Target, an antibiotic biosynthesis monooxygenase from Pseudomonadota: MLAIAYHFHVLPRHHDTFRHAWQAARDALTHTVGLRAHDFAEPRDRRDAFTLRLAWEDQTSFERFTRTWIGVWMVNGMGLARDAFARPIETHIDKAESALQTGKHAACPTHGKNRSAAS

Starting design, an 80-residue minibinder: MSLEEKLVRLLDISPEAREEFKSFVKFLLKFSGGDNEELRRIARRAISARSKEELEELARQLVRVGENPDMQFFIEVQLQ

The site is largely helical, with target Trp69, Val72 and Trp73 forming a hydrophobic patch near Ala24 and Asp27. The binder meets it with helix 2 (Phe24, Phe27, Lys30, Phe31) and helix 5 (Phe73, Phe74, Val77). All structures and effects on binding here are computational predictions, not measurements. Every swap is in the binder, and each variant is built on and compared with the best so far, called the working design.

## Positions 73 and 77

The swaps are Phe73 to Ser and Val77 to Ile. Phe73 rests on target Val72 and Trp73, and Val77 on target Trp69 and Val72. Introducing the pair lowers predicted affinity. The variant cannot be placed reliably on the target, perhaps because small, polar serine leaves the patch uncovered, though either swap could contribute.

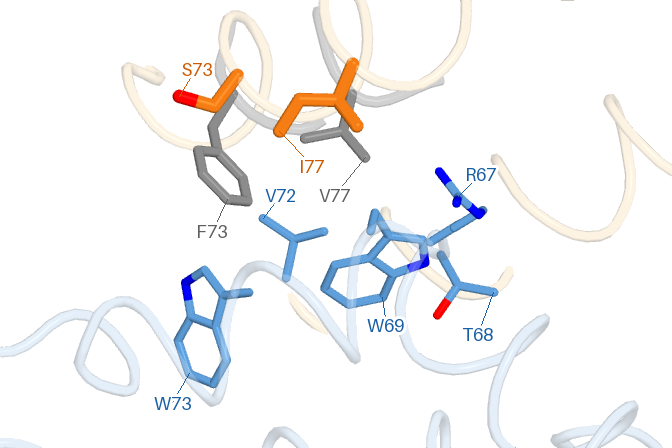
Phe73 to Ser and Val77 to Ile on the earlier pose, with old side chains gray, new ones orange, and target residues, including Trp69, Val72 and Trp73, blue. The close-ups each come from a single predicted structure, whose polar contacts are dashed; some don't hold up in repeat predictions, and the text doesn't count them.

## Positions 23, 24, 30 and 78

This variant combines Ser23 to Asn, Phe24 to Ser, Lys30 to Arg and Gln78 to Phe. Phe24 lies against target Trp69, which Ser23 and Gln78 graze, while Lys30 forms a salt bridge with target Asp27. When these enter the working design, modelled binding weakens. No dependable pose emerges, and the missing Phe24 ring is one plausible cause.

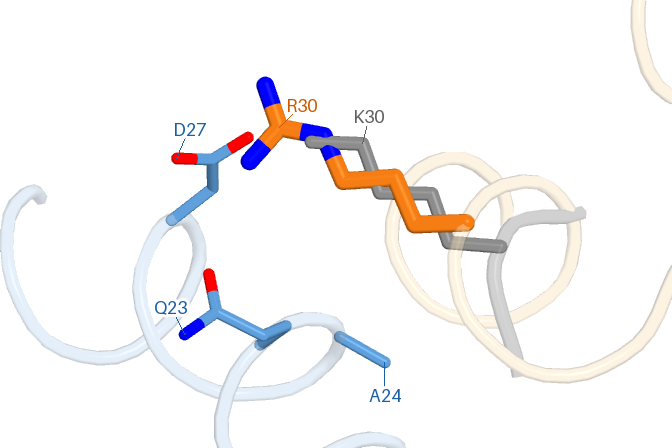
Lys30 to Arg on the earlier pose, beside target Gln23, Ala24 and Asp27.

## Positions 26 and 46

Lys26 to Arg and Ala46 to Val change residues in helices 2 and 3 that have no lasting target contact. In predicted binding, the pair is an improvement, and both swaps are kept. Neither new residue steadily engages the target, and binder Val77 loses its packing with target Trp69, so the contacts do not explain the gain.

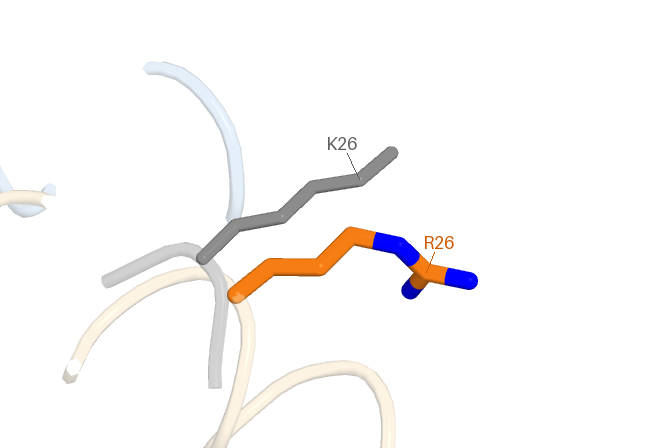
Lys26 to Arg, with no target residue close enough to draw.

## Positions 24 and 30

Phe24 to Lys replaces a ring lying on target Trp69, and Lys30 to Met replaces a side chain touching target Ala24 and paired with Asp27. Together they are predicted to be highly detrimental. The complex has no trustworthy arrangement. A charge beside the hydrophobic patch may be costly, but the two effects are not separated.

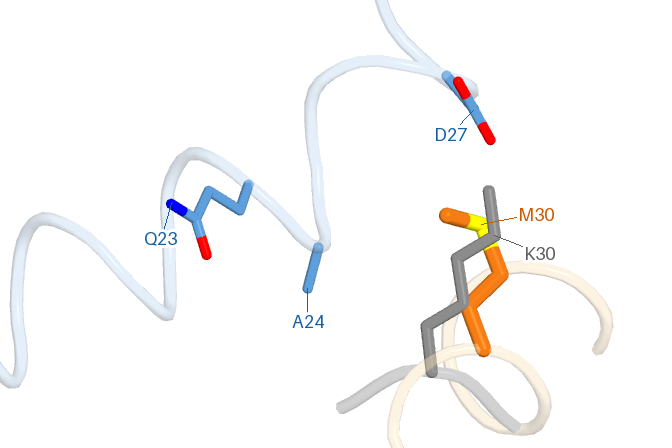
Lys30 to Met on the earlier pose, beside target Gln23, Ala24 and Asp27.

## Position 73

Phe73 to Arg alone changes the residue covering target Val72 and Trp73. We'd expect binding to be much weaker than the working design's. Arginine's contacts cannot be assigned with confidence, but a flexible, charged side chain probably suits this nonpolar surface poorly.

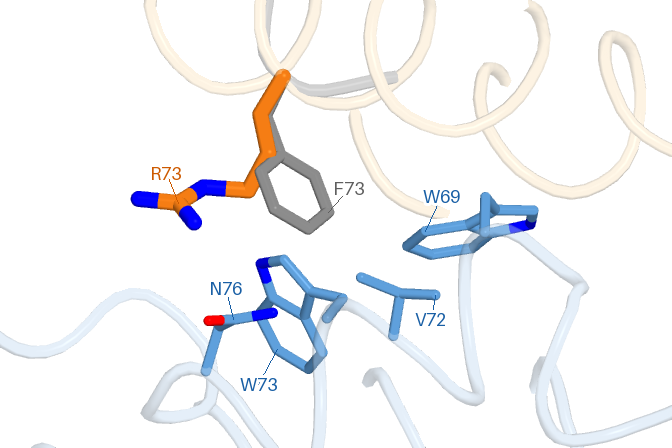
Phe73 to Arg, with target Trp69, Val72, Trp73 and Asn76.

## Positions 31 and 78

Phe31 to Leu comes with Gln78 to Asp. Phe31 sits against target Ala21, Ala24 and Trp73, while Gln78 brushes target Thr68 and Trp69. Introducing both reduces computed affinity. The pose is uncertain, and either the lost ring or the added charge near the patch could be responsible.

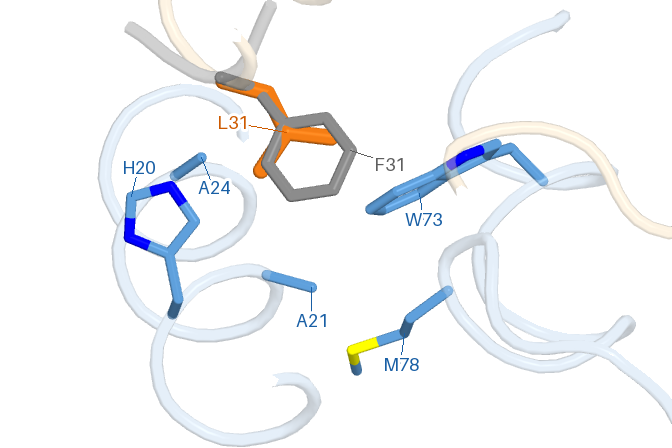
Phe31 to Leu, with target His20, Ala21, Ala24, Trp73 and Met78.

## Position 72

Gln72 to Glu adds a charge at a helix 5 position without steady target contact. With this swap, predicted binding improves, and it joins the working design. Glu72 also stays off the target, while the hydrogen bond to target Trp69 passes from binder Ser23 to binder Glu20. The benefit is presumably indirect.

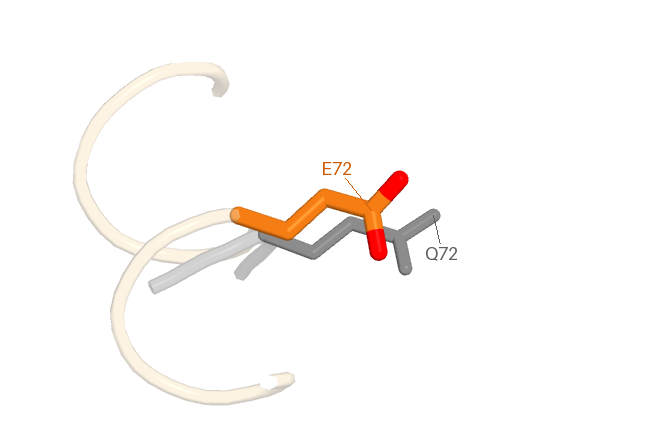
Gln72 to Glu, with no target residue within drawing range.

## Position 20

Glu20 to Asp shortens the helix 2 side chain that hydrogen-bonds to target Trp69. In modelled binding, this is a step backward. Asp20 only skims Trp69, although binder Asp70 gains a hydrogen bond to target Trp73. The shorter acid may lack the reach needed in this particular pose.

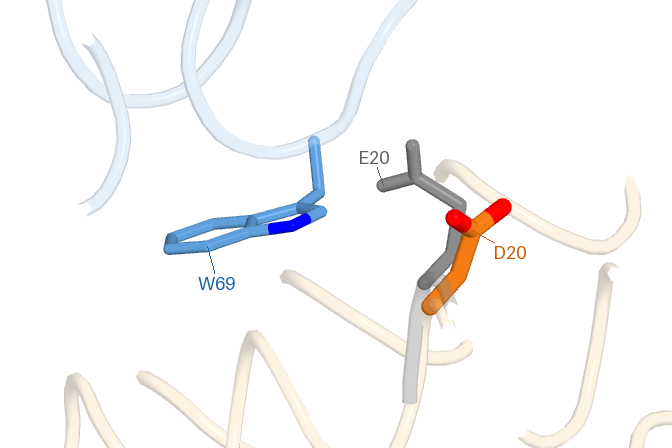
Glu20 to Asp, beside target Trp69.

## Position 40

Arg40 to Ala trims a helix 3 residue that makes no consistent target contact. The swap is predicted to be roughly neutral and is not kept. Ala40 likewise stays clear of the target. Binder Glu20 loses its hydrogen bond to target Trp69, suggesting that this bond alone is not decisive.

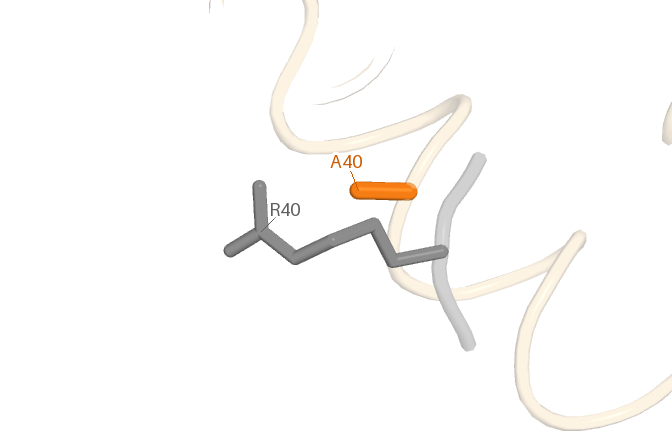
Arg40 to Ala, with no target residue near enough to show.

## Positions 23, 30, 73 and 80

The swaps are Ser23 to Asp, Lys30 to Arg, Phe73 to Tyr and Gln80 to Arg. Ser23 grazes target Ala28 and Trp69, Lys30 meets target Ala24 and Asp27, Phe73 covers target Val72 and Trp73, and terminal Gln80 has no steady partner. We'd expect far weaker binding from this variant. No reliable pose is found. New polar groups beside the patch may interfere, but no single swap can be blamed.

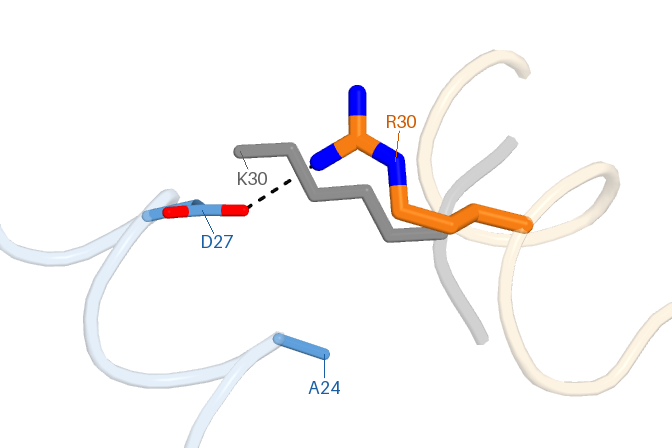
Lys30 to Arg, with target Ala24 and Asp27.

## Position 71

Met71 to Phe puts a ring at a helix 5 position with no regular target contact. Introducing it greatly increases predicted affinity, and it is carried forward. Phe71 has no steady target contact either, but the pose shifts. Binder Glu20 now leans on target Thr68 and trades its earlier Trp69 hydrogen bond for one to that residue's backbone. Binder Ser23 also hydrogen-bonds to Trp69, while binder Phe74 stops packing against it. The ring may alter the binder's internal packing and so reseat the interface.

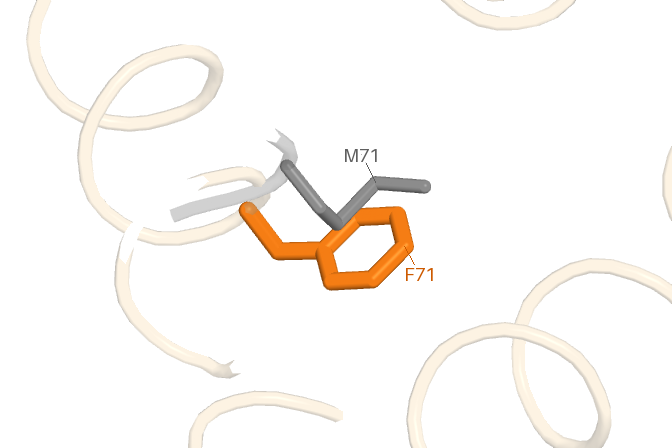
Met71 to Phe, with no target residue close enough to draw.

## Positions 20, 31, 73 and 77

This variant carries Glu20 to Asn, Phe31 to Lys, Phe73 to Met and Val77 to Ile. Glu20 engages target Thr68 and Trp69, and Phe31 target His20, Ala21, Ala24 and Trp73. Phe73 and Val77 share target Trp69 and Val72, with Phe73 also reaching Trp73. When all four are introduced, computed binding is severely weakened. The binder's placement is unresolved, plausibly because two interface rings go at once.

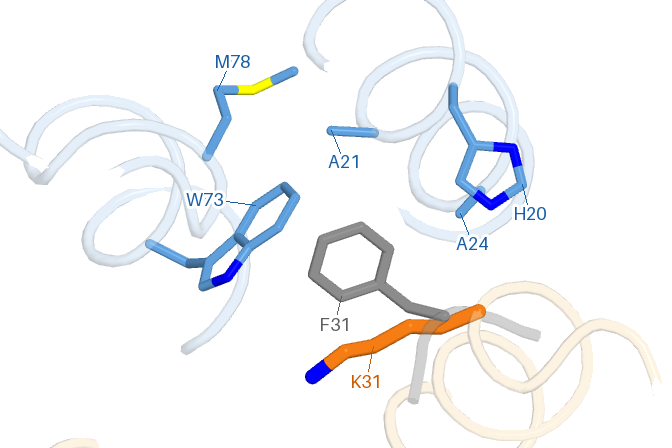
Phe31 to Lys, with target His20, Ala21, Ala24, Trp73 and Met78.

## Positions 20, 30, 56 and 69

Here Glu20 to Asp accompanies Lys30 to Asn, Glu56 to Ile and Pro69 to Lys. Glu20 contacts target Thr68 and the Trp69 backbone, Lys30 contacts target Ala24 and Asp27, and the other two lack steady target contacts. In predicted binding, the set is an improvement, and all four are kept.

The pose shifts again. Asp20 holds the backbone hydrogen bond and nestles against both Thr68 and Trp69. Asn30 only brushes Asp27, so the salt bridge appears dispensable here. Binder Phe31 moves from target His20 and Ala21 to Gln23 and Asp27, and binder Phe27 leaves target Ala25. The new seating may suit the shorter acid, though no swap can be credited alone.

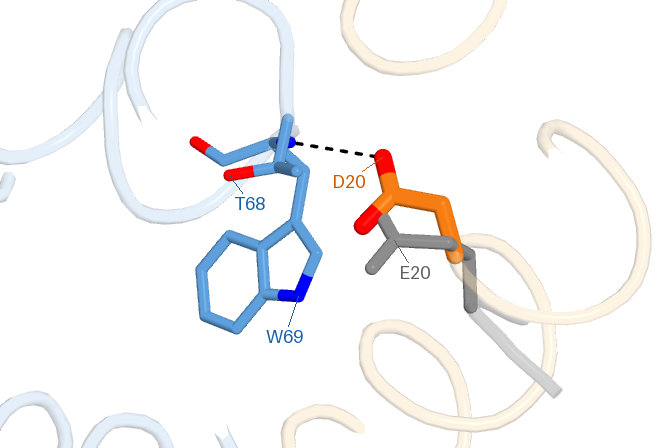
Glu20 to Asp, with target Thr68 and Trp69.

## Position 31

Phe31 to His changes the ring resting on target Gln23, Ala24 and Asp27. It is predicted to be about neutral, so Phe31 stays. The histidine keeps the Ala24 contact and hydrogen-bonds to Asp27, which may offset the lost packing.

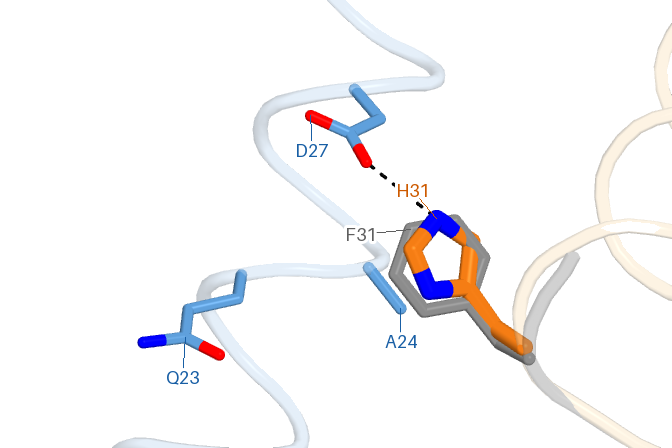
Phe31 to His, with target Gln23, Ala24 and Asp27.

## Position 24

Phe24 to Asp exchanges a ring against target Trp69 for a short acid. We'd expect binding to be much weaker than the working design's. No convincing pose remains, probably because a carboxylate is costly to bury and cannot replace aromatic packing.

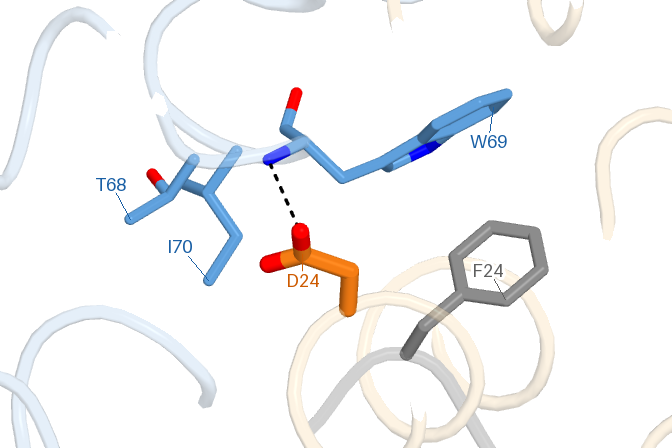
Phe24 to Asp, with target Thr68, Trp69 and Ile70.

## Position 20 again

Asp20 to His replaces the acid that sits against target Thr68 and Trp69 and bonds to the latter's backbone. Introducing it sharply decreases predicted affinity. The histidine makes only glancing contact with both. Binder Phe31 slips from target Gln23 and Asp27 back to target His20 and Ala21, and binder Asn30 picks up target Ala24. The bulkier ring likely cannot match the acid's fit against the backbone.

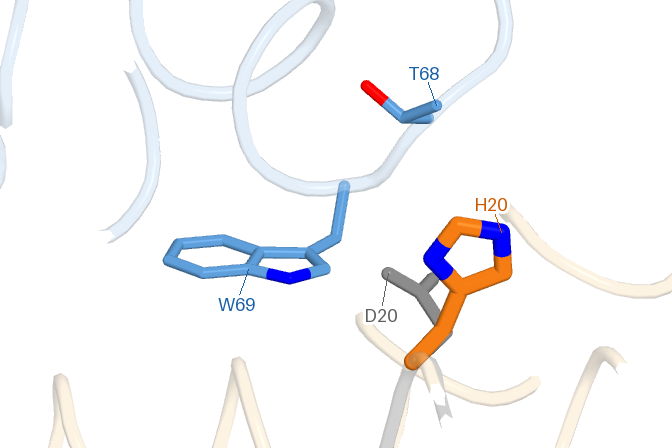
Asp20 to His, with the old binder laid onto the new pose beside target Thr68 and Trp69.

## What the predictions favor

The best design carries Glu20 to Asp, Lys26 to Arg, Lys30 to Asn, Ala46 to Val, Glu56 to Ile, Pro69 to Lys, Met71 to Phe and Gln72 to Glu. It is predicted to bind far better than the start, with a confidently modelled interface.

Final design: MSLEEKLVRLLDISPEAREDFKSFVRFLLNFSGGDNEELRRIARRVISARSKEELIELARQLVRVGENKDFEFFIEVQLQ

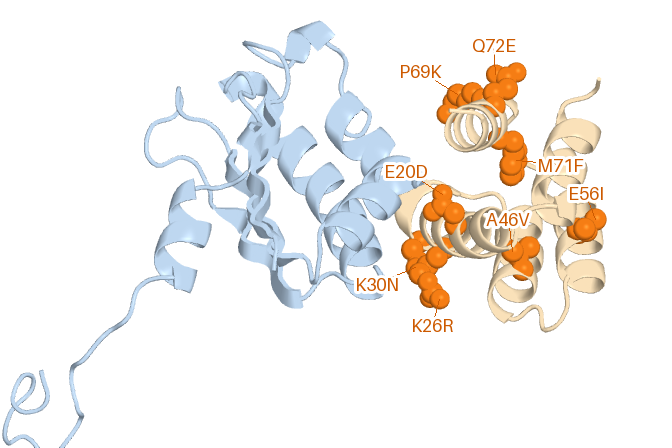
The final complex, with the target pale blue, the binder pale orange and side chains changed from the start as orange spheres.

The predictions favor a hydrophobic face over target Trp69, Val72 and Trp73, built from binder Phe24, Phe27, Phe73 and Val77. Single swaps argue strongly against Asp at 24 and Arg at 73, while the case for Phe27 and Val77 rests on their contacts. Binder position 31, beside target Ala24 and Asp27, accepts either Phe or His.

At binder position 20, they favor an acid that reaches the target Trp69 backbone and disfavor His, with the preferred length apparently depending on the pose. Binder Ser23 adds a hydrogen bond to Trp69, and binder Arg26 ends up against target His31. A salt bridge from position 30 appears optional. Away from direct contact, the predictions favor binder Phe71 and Glu72, which seem to help seat a binding face whose center is best kept aromatic and uncharged.